Mutating a nanobody against the toxin RelE

The target is the addiction module toxin RelE from the Patescibacteria group.

Target sequence: MKKVVILDPQADKEFCKLEDDVQDEFLSLIKMLTENGKLEYPDGKKIDKQLFEARVKIKNIYRGFYAYIRNNQIVILHLFQKKTQKTPLRNLKLAHKRLKIYE

Starting nanobody, numbered sequentially along the chain: EVQLVESGGRLVRTGGSLRLSCAASGFTSGTHFIGWFRQAPGKEREVVAAIRISSGSTWHADSVKGRFTISRDNAKNTVYLQMNSLKPEDTAVYYCAAIQYFTSSDYDVLYWGQGTQVTVSS

Predicted complex (target, then binder):
Amino acid sequence: MKKVVILDPQADKEFCKLEDDVQDEFLSLIKMLTENGKLEYPDGKKIDKQLFEARVKIKNIYRGFYAYIRNNQIVILHLFQKKTQKTPLRNLKLAHKRLKIYE
Amino acid sequence: EVQLVESGGRLVRTGGSLRLSCAASGFTSGTHFIGWFRQAPGKEREVVAAIRISSGSTWHADSVKGRFTISRDNAKNTVYLQMNSLKPEDTAVYYCAAIQYFTSSDYDVLYWGQGTQVTVSS
Repeated sequence: MKKVVILDPQADKEFCKLEDDVQDEFLSLIKMLTENGKLEYPDGKKIDKQLFEARVKIKNIYRGFYAYIRNNQIVILHLFQKKTQKTPLRNLKLAHKRLKIYE
Repeated sequence: EVQLVESGGRLVRTGGSLRLSCAASGFTSGTHFIGWFRQAPGKEREVVAAIRISSGSTWHADSVKGRFTISRDNAKNTVYLQMNSLKPEDTAVYYCAAIQYFTSSDYDVLYWGQGTQVTVSS
């Protein structure tokens, strides 16, 4: 049940650009991922075979793509502000590109 | 490789001031705060102050508010603890820490420094 959560270096750069309150919300979700090994809806959502989405809403909508990888780990791959109702394909492609490093 | 090196601890008189330094280097992904902790003889280690690396926002324990100030010098990659109006109960080993997650009631320390002794005489 308990997992080790790591941040991809590029995702960590994206994380550090977020406002303090948004960072705190994502860190709370990361703690839940560490302790429970998963996020329940509406905090988390499965996107495709490999990717999951951590969901934060404070003034604006933010998303964090993550995946389960070897050695009982979860990697946070990409954090972004969702500015439209539909997630642009570039965000999914970027997360999948980064995920290849861990396969 | 993460390195946290504290300095500046020494003997001072009650009412005195002292500044501790923490030289921090080699951080990998996941370090989001730097904090100061202290451990008095026979007591558990307690958090004194913390600073968010990305924004510089700070937090201080109630027992030190108005007396201690955490700050950071971005150019030197150094975090400071300015300690004023020192009391004998501030006597402790002070530790610098790299922290992933921090709130007033919960935190996850990734790395600890070696500690620096502060002794406040009456």

Every structure and effect described here comes from computational prediction, not measurement.

1. The binder's Gly30, in CDR1, only grazes target Asp12. Would the Gly30→His variant be a stronger or a weaker candidate for binding? Result: Weaker, the prediction suggests. His30 hydrogen-bonds to the backbone of target Val5 and Leu7 and rests against Ile6 and Leu7, but the binder's His32 loses its hydrogen bond to target Asp12. Making room for a side chain may shift the loop unfavourably. The starting design remains the current lead.

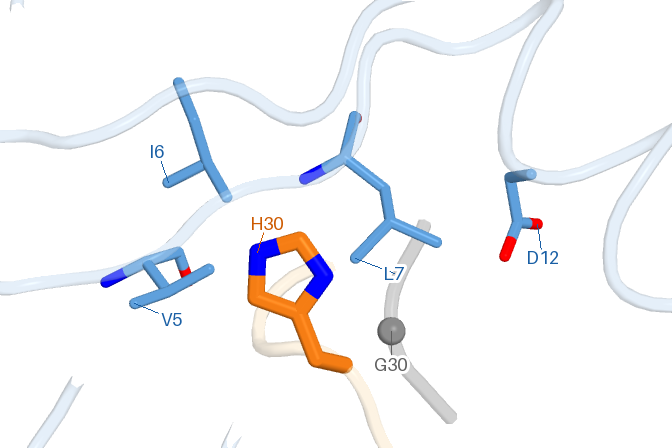
Gly30→His, with the old residue in gray, the new one in orange and target Val5, Ile6, Leu7 and Asp12 in blue. Dashes in these pictures mark polar contacts in a single prediction; some don't hold up in repeat predictions, and the text doesn't count them.

2. In CDR2, Arg52 lies against target Asp20, forms salt bridges with Asp20 and Asp24, and hydrogen-bonds to Gln23. Does Arg52→Tyr weaken or tighten the interaction? Result: It greatly weakens the predicted interaction. The variant cannot be placed reliably on the target, probably because a neutral ring cannot replace a positive charge shared by two acidic residues.

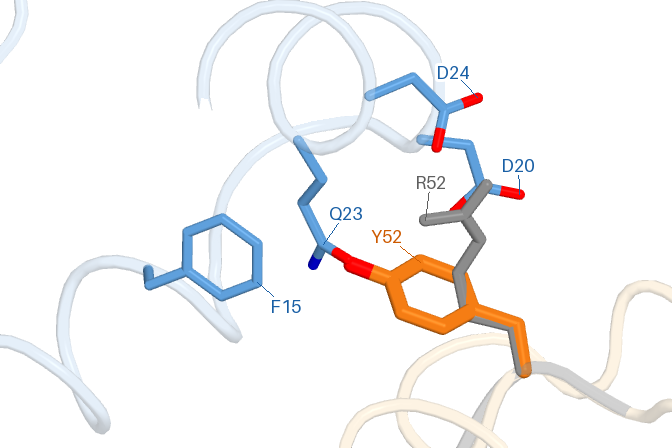
Arg52→Tyr laid onto the earlier design's pose, near target Asp20, Gln23 and Asp24.

3. The binder's His32, in CDR1, hydrogen-bonds to target Asp12 and touches Phe15. What is the effect of His32→Phe on binding? Result: Favourable: predicted binding improves. Phe32 gives up the hydrogen bond and nestles against target Leu7, Phe15 and Leu27, while the binder's Ser29 also reaches that Leu7. This hydrophobic patch seems to suit a nonpolar ring better than a polar one. The mutation joins the current lead.

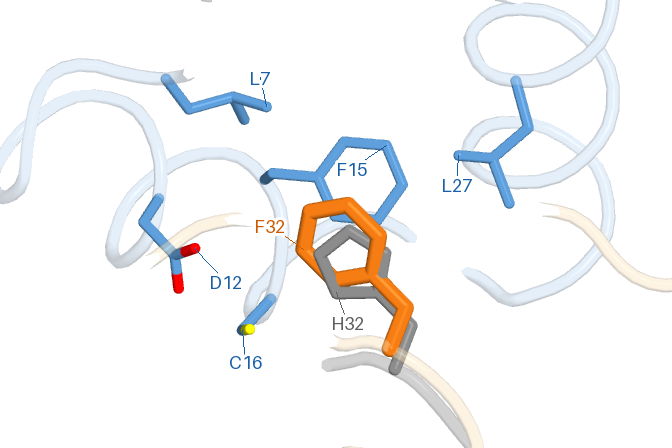
His32→Phe among target Leu7, Asp12, Phe15, Cys16 and Leu27.

4. Ser55, in CDR2, hydrogen-bonds to target Asp20. Does Ser55→Pro make the binder stick better or less well? Result: It makes predicted binding far worse, and no dependable binding arrangement emerges. Proline has neither a hydroxyl nor a backbone NH to offer the aspartate, and its rigid ring may also distort the loop. Ser55 stays.

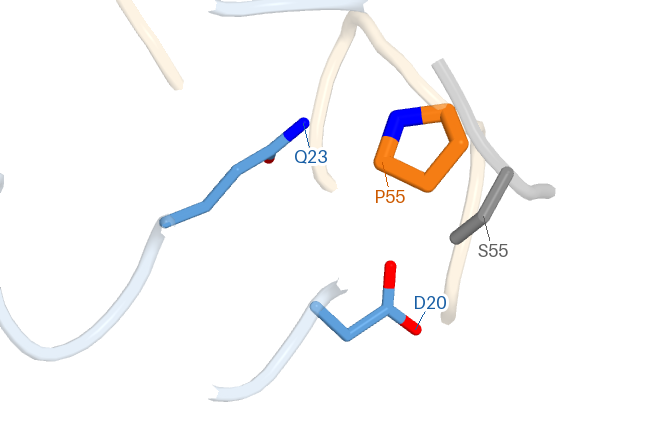
Ser55→Pro beside target Asp20 and Gln23.

5. The binder's Arg52 engages target Asp20, Gln23 and Asp24, and Asp106 in CDR3 forms a salt bridge with target Lys31. How is binding affected by Arg52→Tyr together with Asp106→Glu? Result: Very negatively, in the prediction. The modelled complex is too uncertain to show contacts. The tyrosine alone is damaging in round 2 and could explain the loss, so the glutamate cannot be judged. Neither is kept.

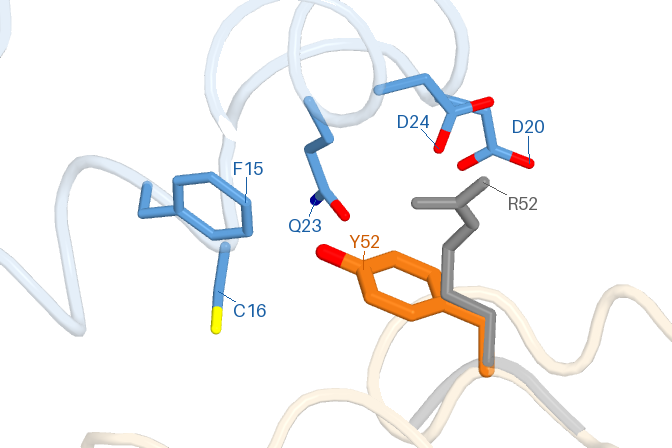
Arg52→Tyr laid onto the earlier design's pose, with target Phe15, Cys16, Asp20, Gln23 and Asp24.

6. Ile53 in CDR2 has no lasting contact with the target, while Asp108 in CDR3 forms a salt bridge with target Lys31. Would the binder bind better or worse after Ile53→Arg and Asp108→Tyr? Result: Better, as modelled. Arg53 forms a salt bridge with target Asp12, and Tyr108 makes no steady contact. The binder's Gln100 gains a hydrogen bond to the backbone of target Val5, and the binder's Asp106 settles against target Lys31, though near the like charge of Glu35. The new salt bridge is a plausible cause, but neither mutation is tested alone. Both enter the current lead.

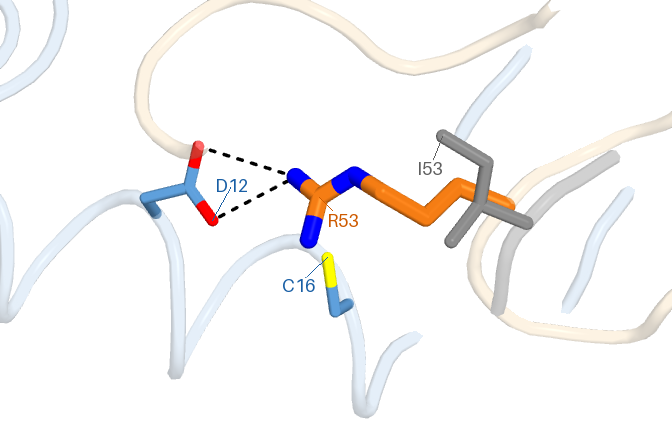
Ile53→Arg beside target Asp12 and Cys16.

7. Ser29, in CDR1, hydrogen-bonds to the backbone of target Leu7 and touches Asp12. Would the Ser29→Phe variant be a stronger or a weaker candidate? Result: Neither; its predicted binding seems equivalent. Phe29 lies against target Pro9 and Asp12, and the added packing may offset the lost hydrogen bond. The current lead keeps serine.

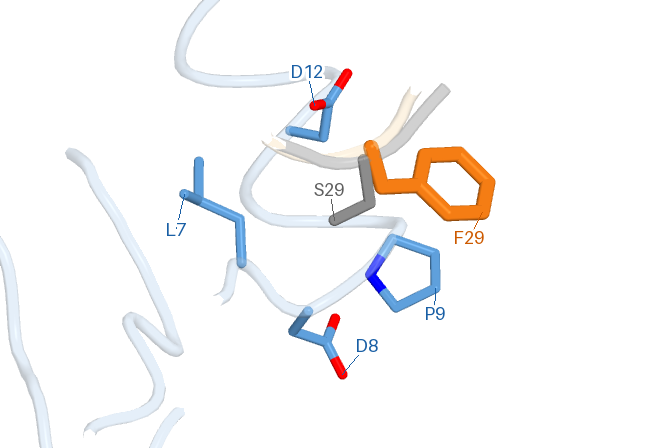
Ser29→Phe near target Leu7, Asp8, Pro9 and Asp12.

8. Tyr101, in CDR3, rests on target Leu27 and Lys31, along one face of a helix. Does Tyr101→Phe weaken or tighten the interaction? Result: It weakens the computed interaction. Phe101 touches the same residues, so the contacts do not explain why removing the hydroxyl matters. Tyr101 stays.

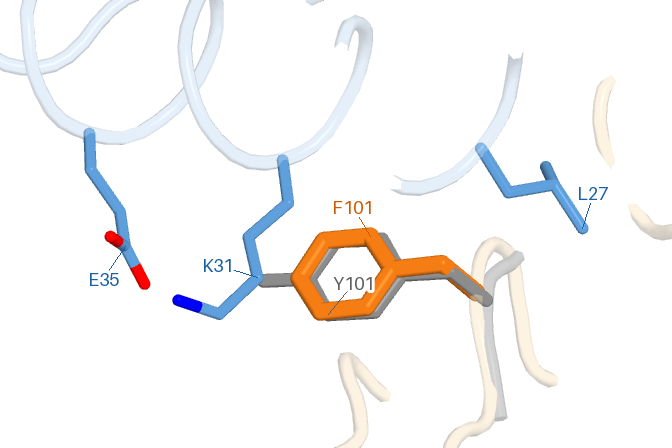
Tyr101→Phe with target Leu27, Lys31 and Glu35.

9. Gln100, in CDR3, hydrogen-bonds to the backbone of Val5 in a target strand. What is the effect of Gln100→Tyr on binding? Result: Unfavourable: predicted binding suffers badly. Tyr100 instead meets target Ile30 and hydrogen-bonds to Thr34. The binder's Phe32 loses contact with target Cys16, and the binder's Asp106 no longer packs against target Lys31 or lies near Glu35. The bulky ring may displace the binder, at a cost that its new contacts do not repay. Gln100 stays.

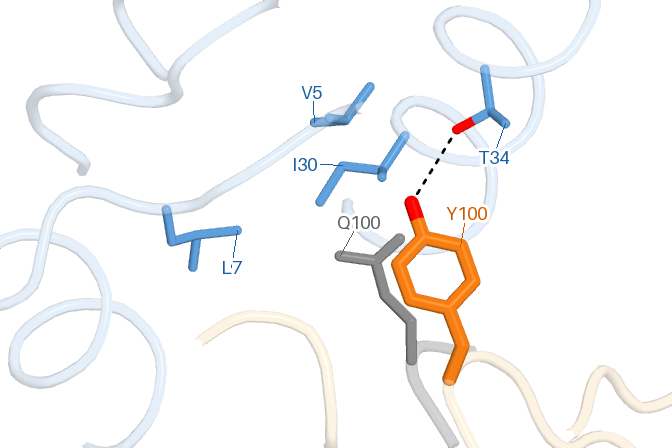
Gln100→Tyr with target Val5, Leu7, Ile30 and Thr34.

10. Tyr107, in CDR3, makes no consistent contact with the target. Does Tyr107→Phe make the binder stick better or less well? Result: Predicted binding stays roughly where it is. Phe107 does not engage the target either, so the hydroxyl probably matters little to the interface. The current lead is unchanged.

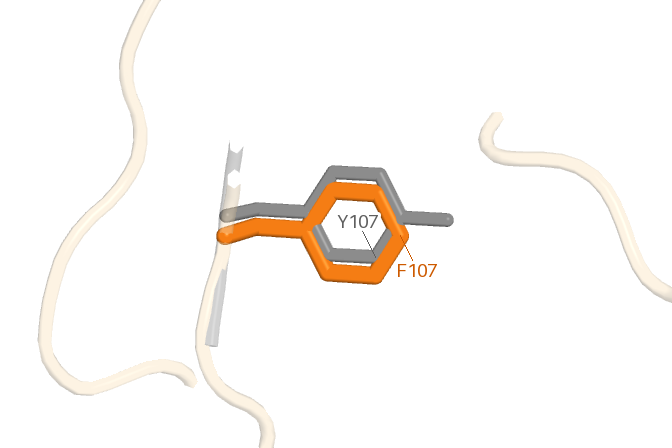
Tyr107→Phe, with no target residue close enough to be drawn.

11. The binder's Ser29 bonds to the backbone of target Leu7 and sits against Asp12. How is binding affected by Ser29→Ile? Result: Hardly at all, by prediction. Ile29 loses the hydrogen bond but fits against target Leu7, Pro9 and Asp12, apparently an even exchange of polar bonding for packing. The mutation is not kept.

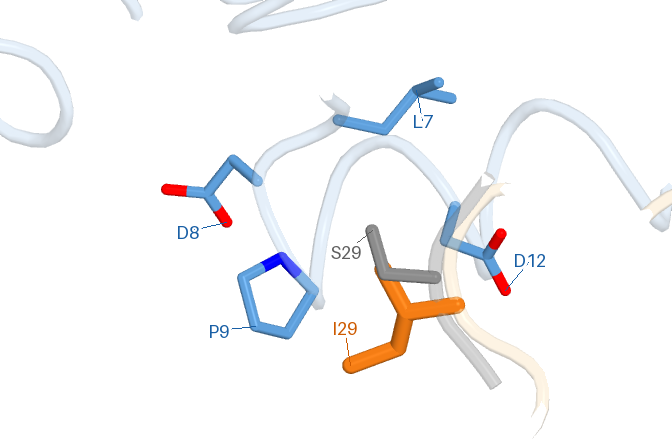
Ser29→Ile near target Leu7, Asp8, Pro9 and Asp12.

12. The binder's Arg52 pairs with target Asp20 and Asp24 and hydrogen-bonds to Gln23. Would the binder bind better or worse after Arg52→His? Result: Far worse, the prediction indicates. No trustworthy complex is found. Histidine is shorter than arginine and mostly uncharged at neutral pH, so it probably cannot bridge the aspartates. Arg52 stays.

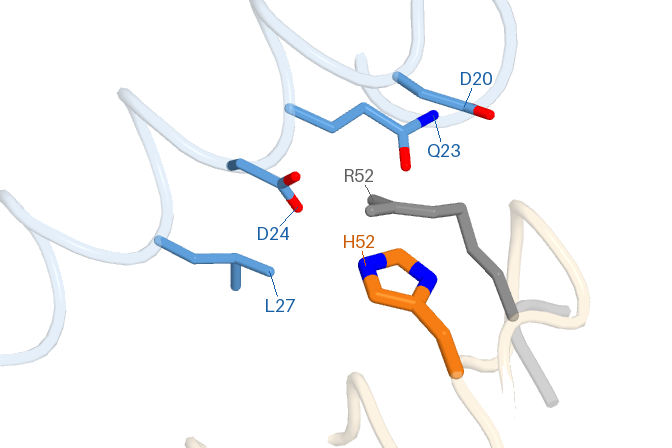
Arg52→His with target Asp20, Gln23, Asp24 and Leu27.

13. Thr103, in CDR3, has no stable contact with the target. Would the Thr103→Val variant be a stronger or a weaker candidate? Result: Stronger, according to the prediction. Val103 packs against target Leu27, and the binder's Asp106 is no longer close to the negative charge of target Glu35. Exchanging a hydroxyl for a methyl group preserves the branched shape and likely suits the nonpolar leucine better. Val103 joins the current lead.

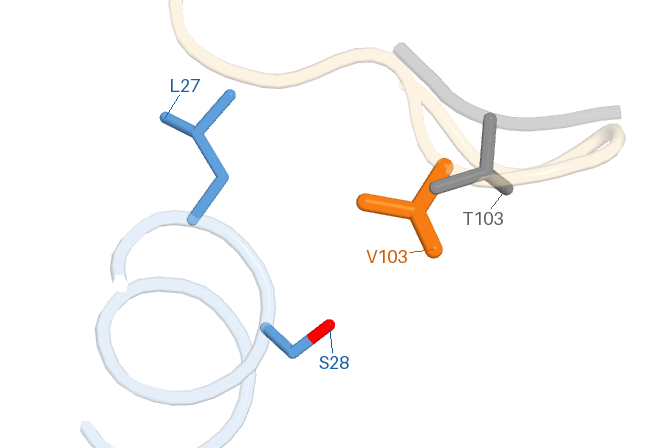
Thr103→Val beside target Leu27 and Ser28.

14. The binder's Ser29 bonds to the backbone of target Leu7 and touches Leu7 and Asp12, while Ser57 in CDR2 hydrogen-bonds to target Asp20. Do Ser29→Lys and Ser57→Tyr together weaken or tighten the interaction? Result: They sharply weaken the modelled interaction. Both hydrogen bonds vanish: Lys29 only brushes target Leu7, and Tyr57 scarcely meets target Asp20. The binder's Phe32 also loses target Cys16. Since position 29 tolerates other residues, suspicion falls on Tyr57, but the lysine may contribute. Both serines stay.

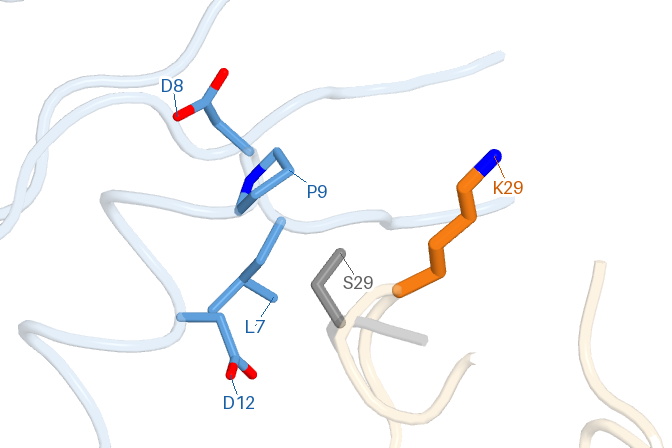
Ser29→Lys near target Leu7, Asp8, Pro9 and Asp12.

15. The binder's Arg52 and Ser55 both hold target Asp20, and the arginine also reaches target Gln23 and Asp24. What is the effect of Arg52→Val with Ser55→Tyr? Result: Unfavourable: predicted binding falls steeply, and the binder's position is uncertain. Losing both a positive charge and a small hydrogen-bond donor probably leaves the acidic patch poorly matched, though their shares cannot be separated. Neither mutation is kept.

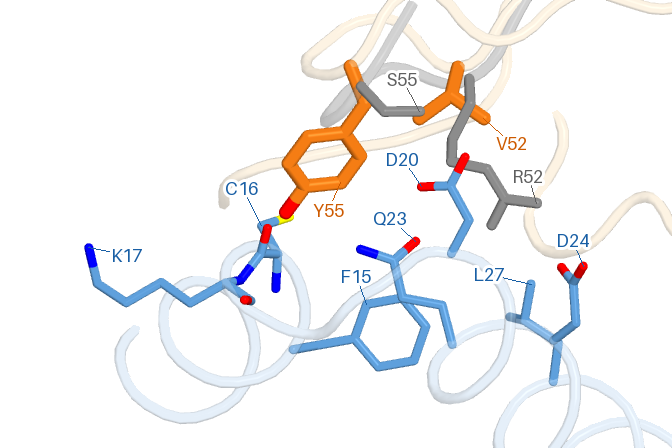
Arg52→Val and Ser55→Tyr laid onto the earlier design's pose, near target Cys16, Lys17, Asp20, Gln23 and Asp24.

16. The binder's Phe32 sits among target Leu7, Phe15, Cys16 and Leu27, and the binder's Arg52 engages target Asp20, Gln23 and Asp24. Do Phe32→Glu and Arg52→Lys make the binder stick better or less well? Result: They make predicted binding far worse, with no reliable placement. Glutamate would bring a charge into a hydrophobic patch, and lysine, though positive, lacks arginine's broad hydrogen-bonding group. Either or both could be responsible. The current lead stands.

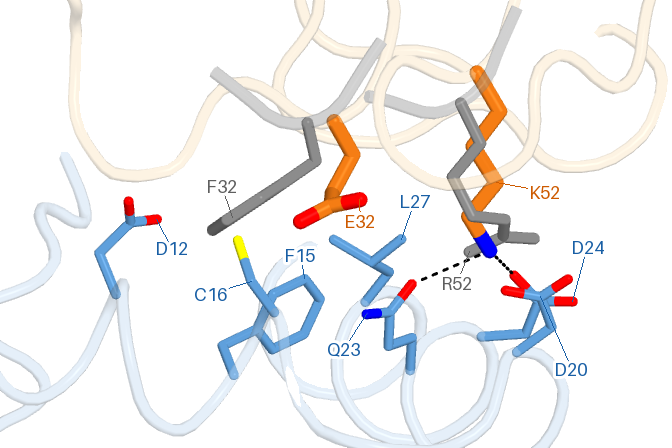
Phe32→Glu and Arg52→Lys with target Phe15, Cys16, Asp20, Gln23, Asp24 and Leu27.

17. In CDR2, Arg52 forms salt bridges with target Asp20 and Asp24, and Arg53 with target Asp12. How is binding affected by Arg52→Asn plus Arg53→His? Result: Negatively, with a large predicted loss. The complex is too doubtful to reveal new contacts. Removing both positive charges likely costs the loop its attraction to this acidic surface, but the role of position 53 is not isolated. Both arginines stay.

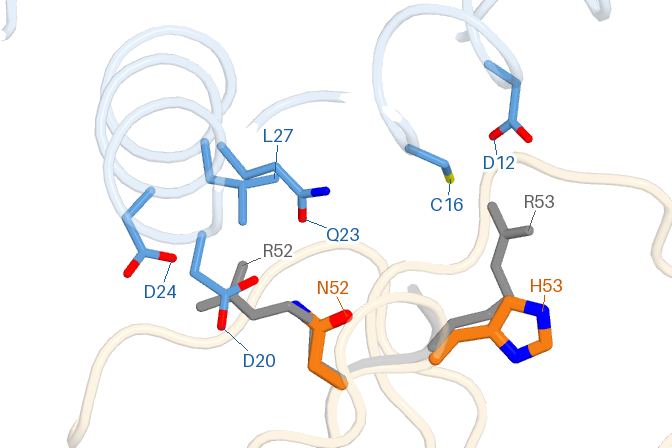
Arg52→Asn and Arg53→His laid onto the earlier design's pose, near target Asp12, Asp20, Gln23 and Asp24.

18. The binder's Ser29 touches target Leu7 and Asp12 and hydrogen-bonds to that leucine's backbone. Would the binder bind better or worse after Ser29→Asn? Result: Neither; binding is expected to be similar. Asn29 rests on target Pro9 and Asp12 without the hydrogen bond, again suggesting that this bond is replaceable. Ser29 stays.

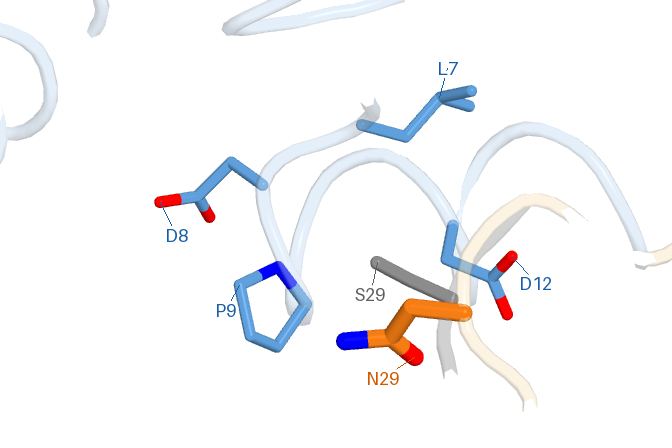
Ser29→Asn near target Leu7, Asp8, Pro9 and Asp12.

The best design overall is the lead from round 13, carrying His32→Phe, Ile53→Arg, Thr103→Val and Asp108→Tyr. Its interface is modelled with confidence, and its predicted binding is far better than that of the starting nanobody.

Final sequence: EVQLVESGGRLVRTGGSLRLSCAASGFTSGTFFIGWFRQAPGKEREVVAAIRRSSGSTWHADSVKGRFTISRDNAKNTVYLQMNSLKPEDTAVYYCAAIQYFVSSDYYVLYWGQGTQVTVSS

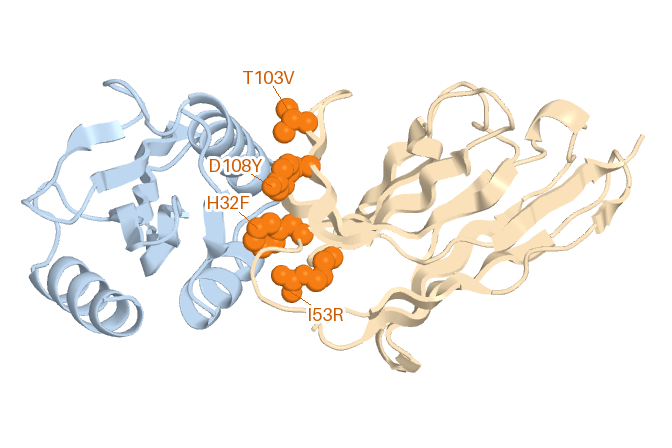
The whole final complex, with the target in pale blue, the binder in pale orange and the side chains that differ from the start as orange spheres.

The predictions favour a binder that meets this target's acidic residues with positive charge and small hydrogen-bond donors in CDR2. Arg52 appears central, engaging target Asp20, Gln23 and Asp24, and every variant lacking it fares far worse. The binder's Ser55 and Ser57 support it at target Asp20, and the unmutated Ser54 at target Gln23. Arg53 adds a salt bridge to target Asp12, although its benefit is seen only alongside Asp108→Tyr.

The target's hydrophobic patch of Leu7, Phe15, Cys16 and Leu27 favours nonpolar partners: phenylalanine at binder position 32 and valine at 103, with the binder's Phe33 and Tyr101 also covering target Leu27. In CDR3, the favoured design keeps Gln100 bonded to the backbone of target Val5 and Asp106 paired with target Lys31.

The predictions argue against histidine at binder position 30, proline at 55, tyrosine at 100 and phenylalanine at 101. Position 29 accepts phenylalanine, isoleucine or asparagine, and 107 accepts phenylalanine, all without gain. New contacts alone do not ensure better predicted binding, especially when a larger side chain gains them at the expense of existing ones.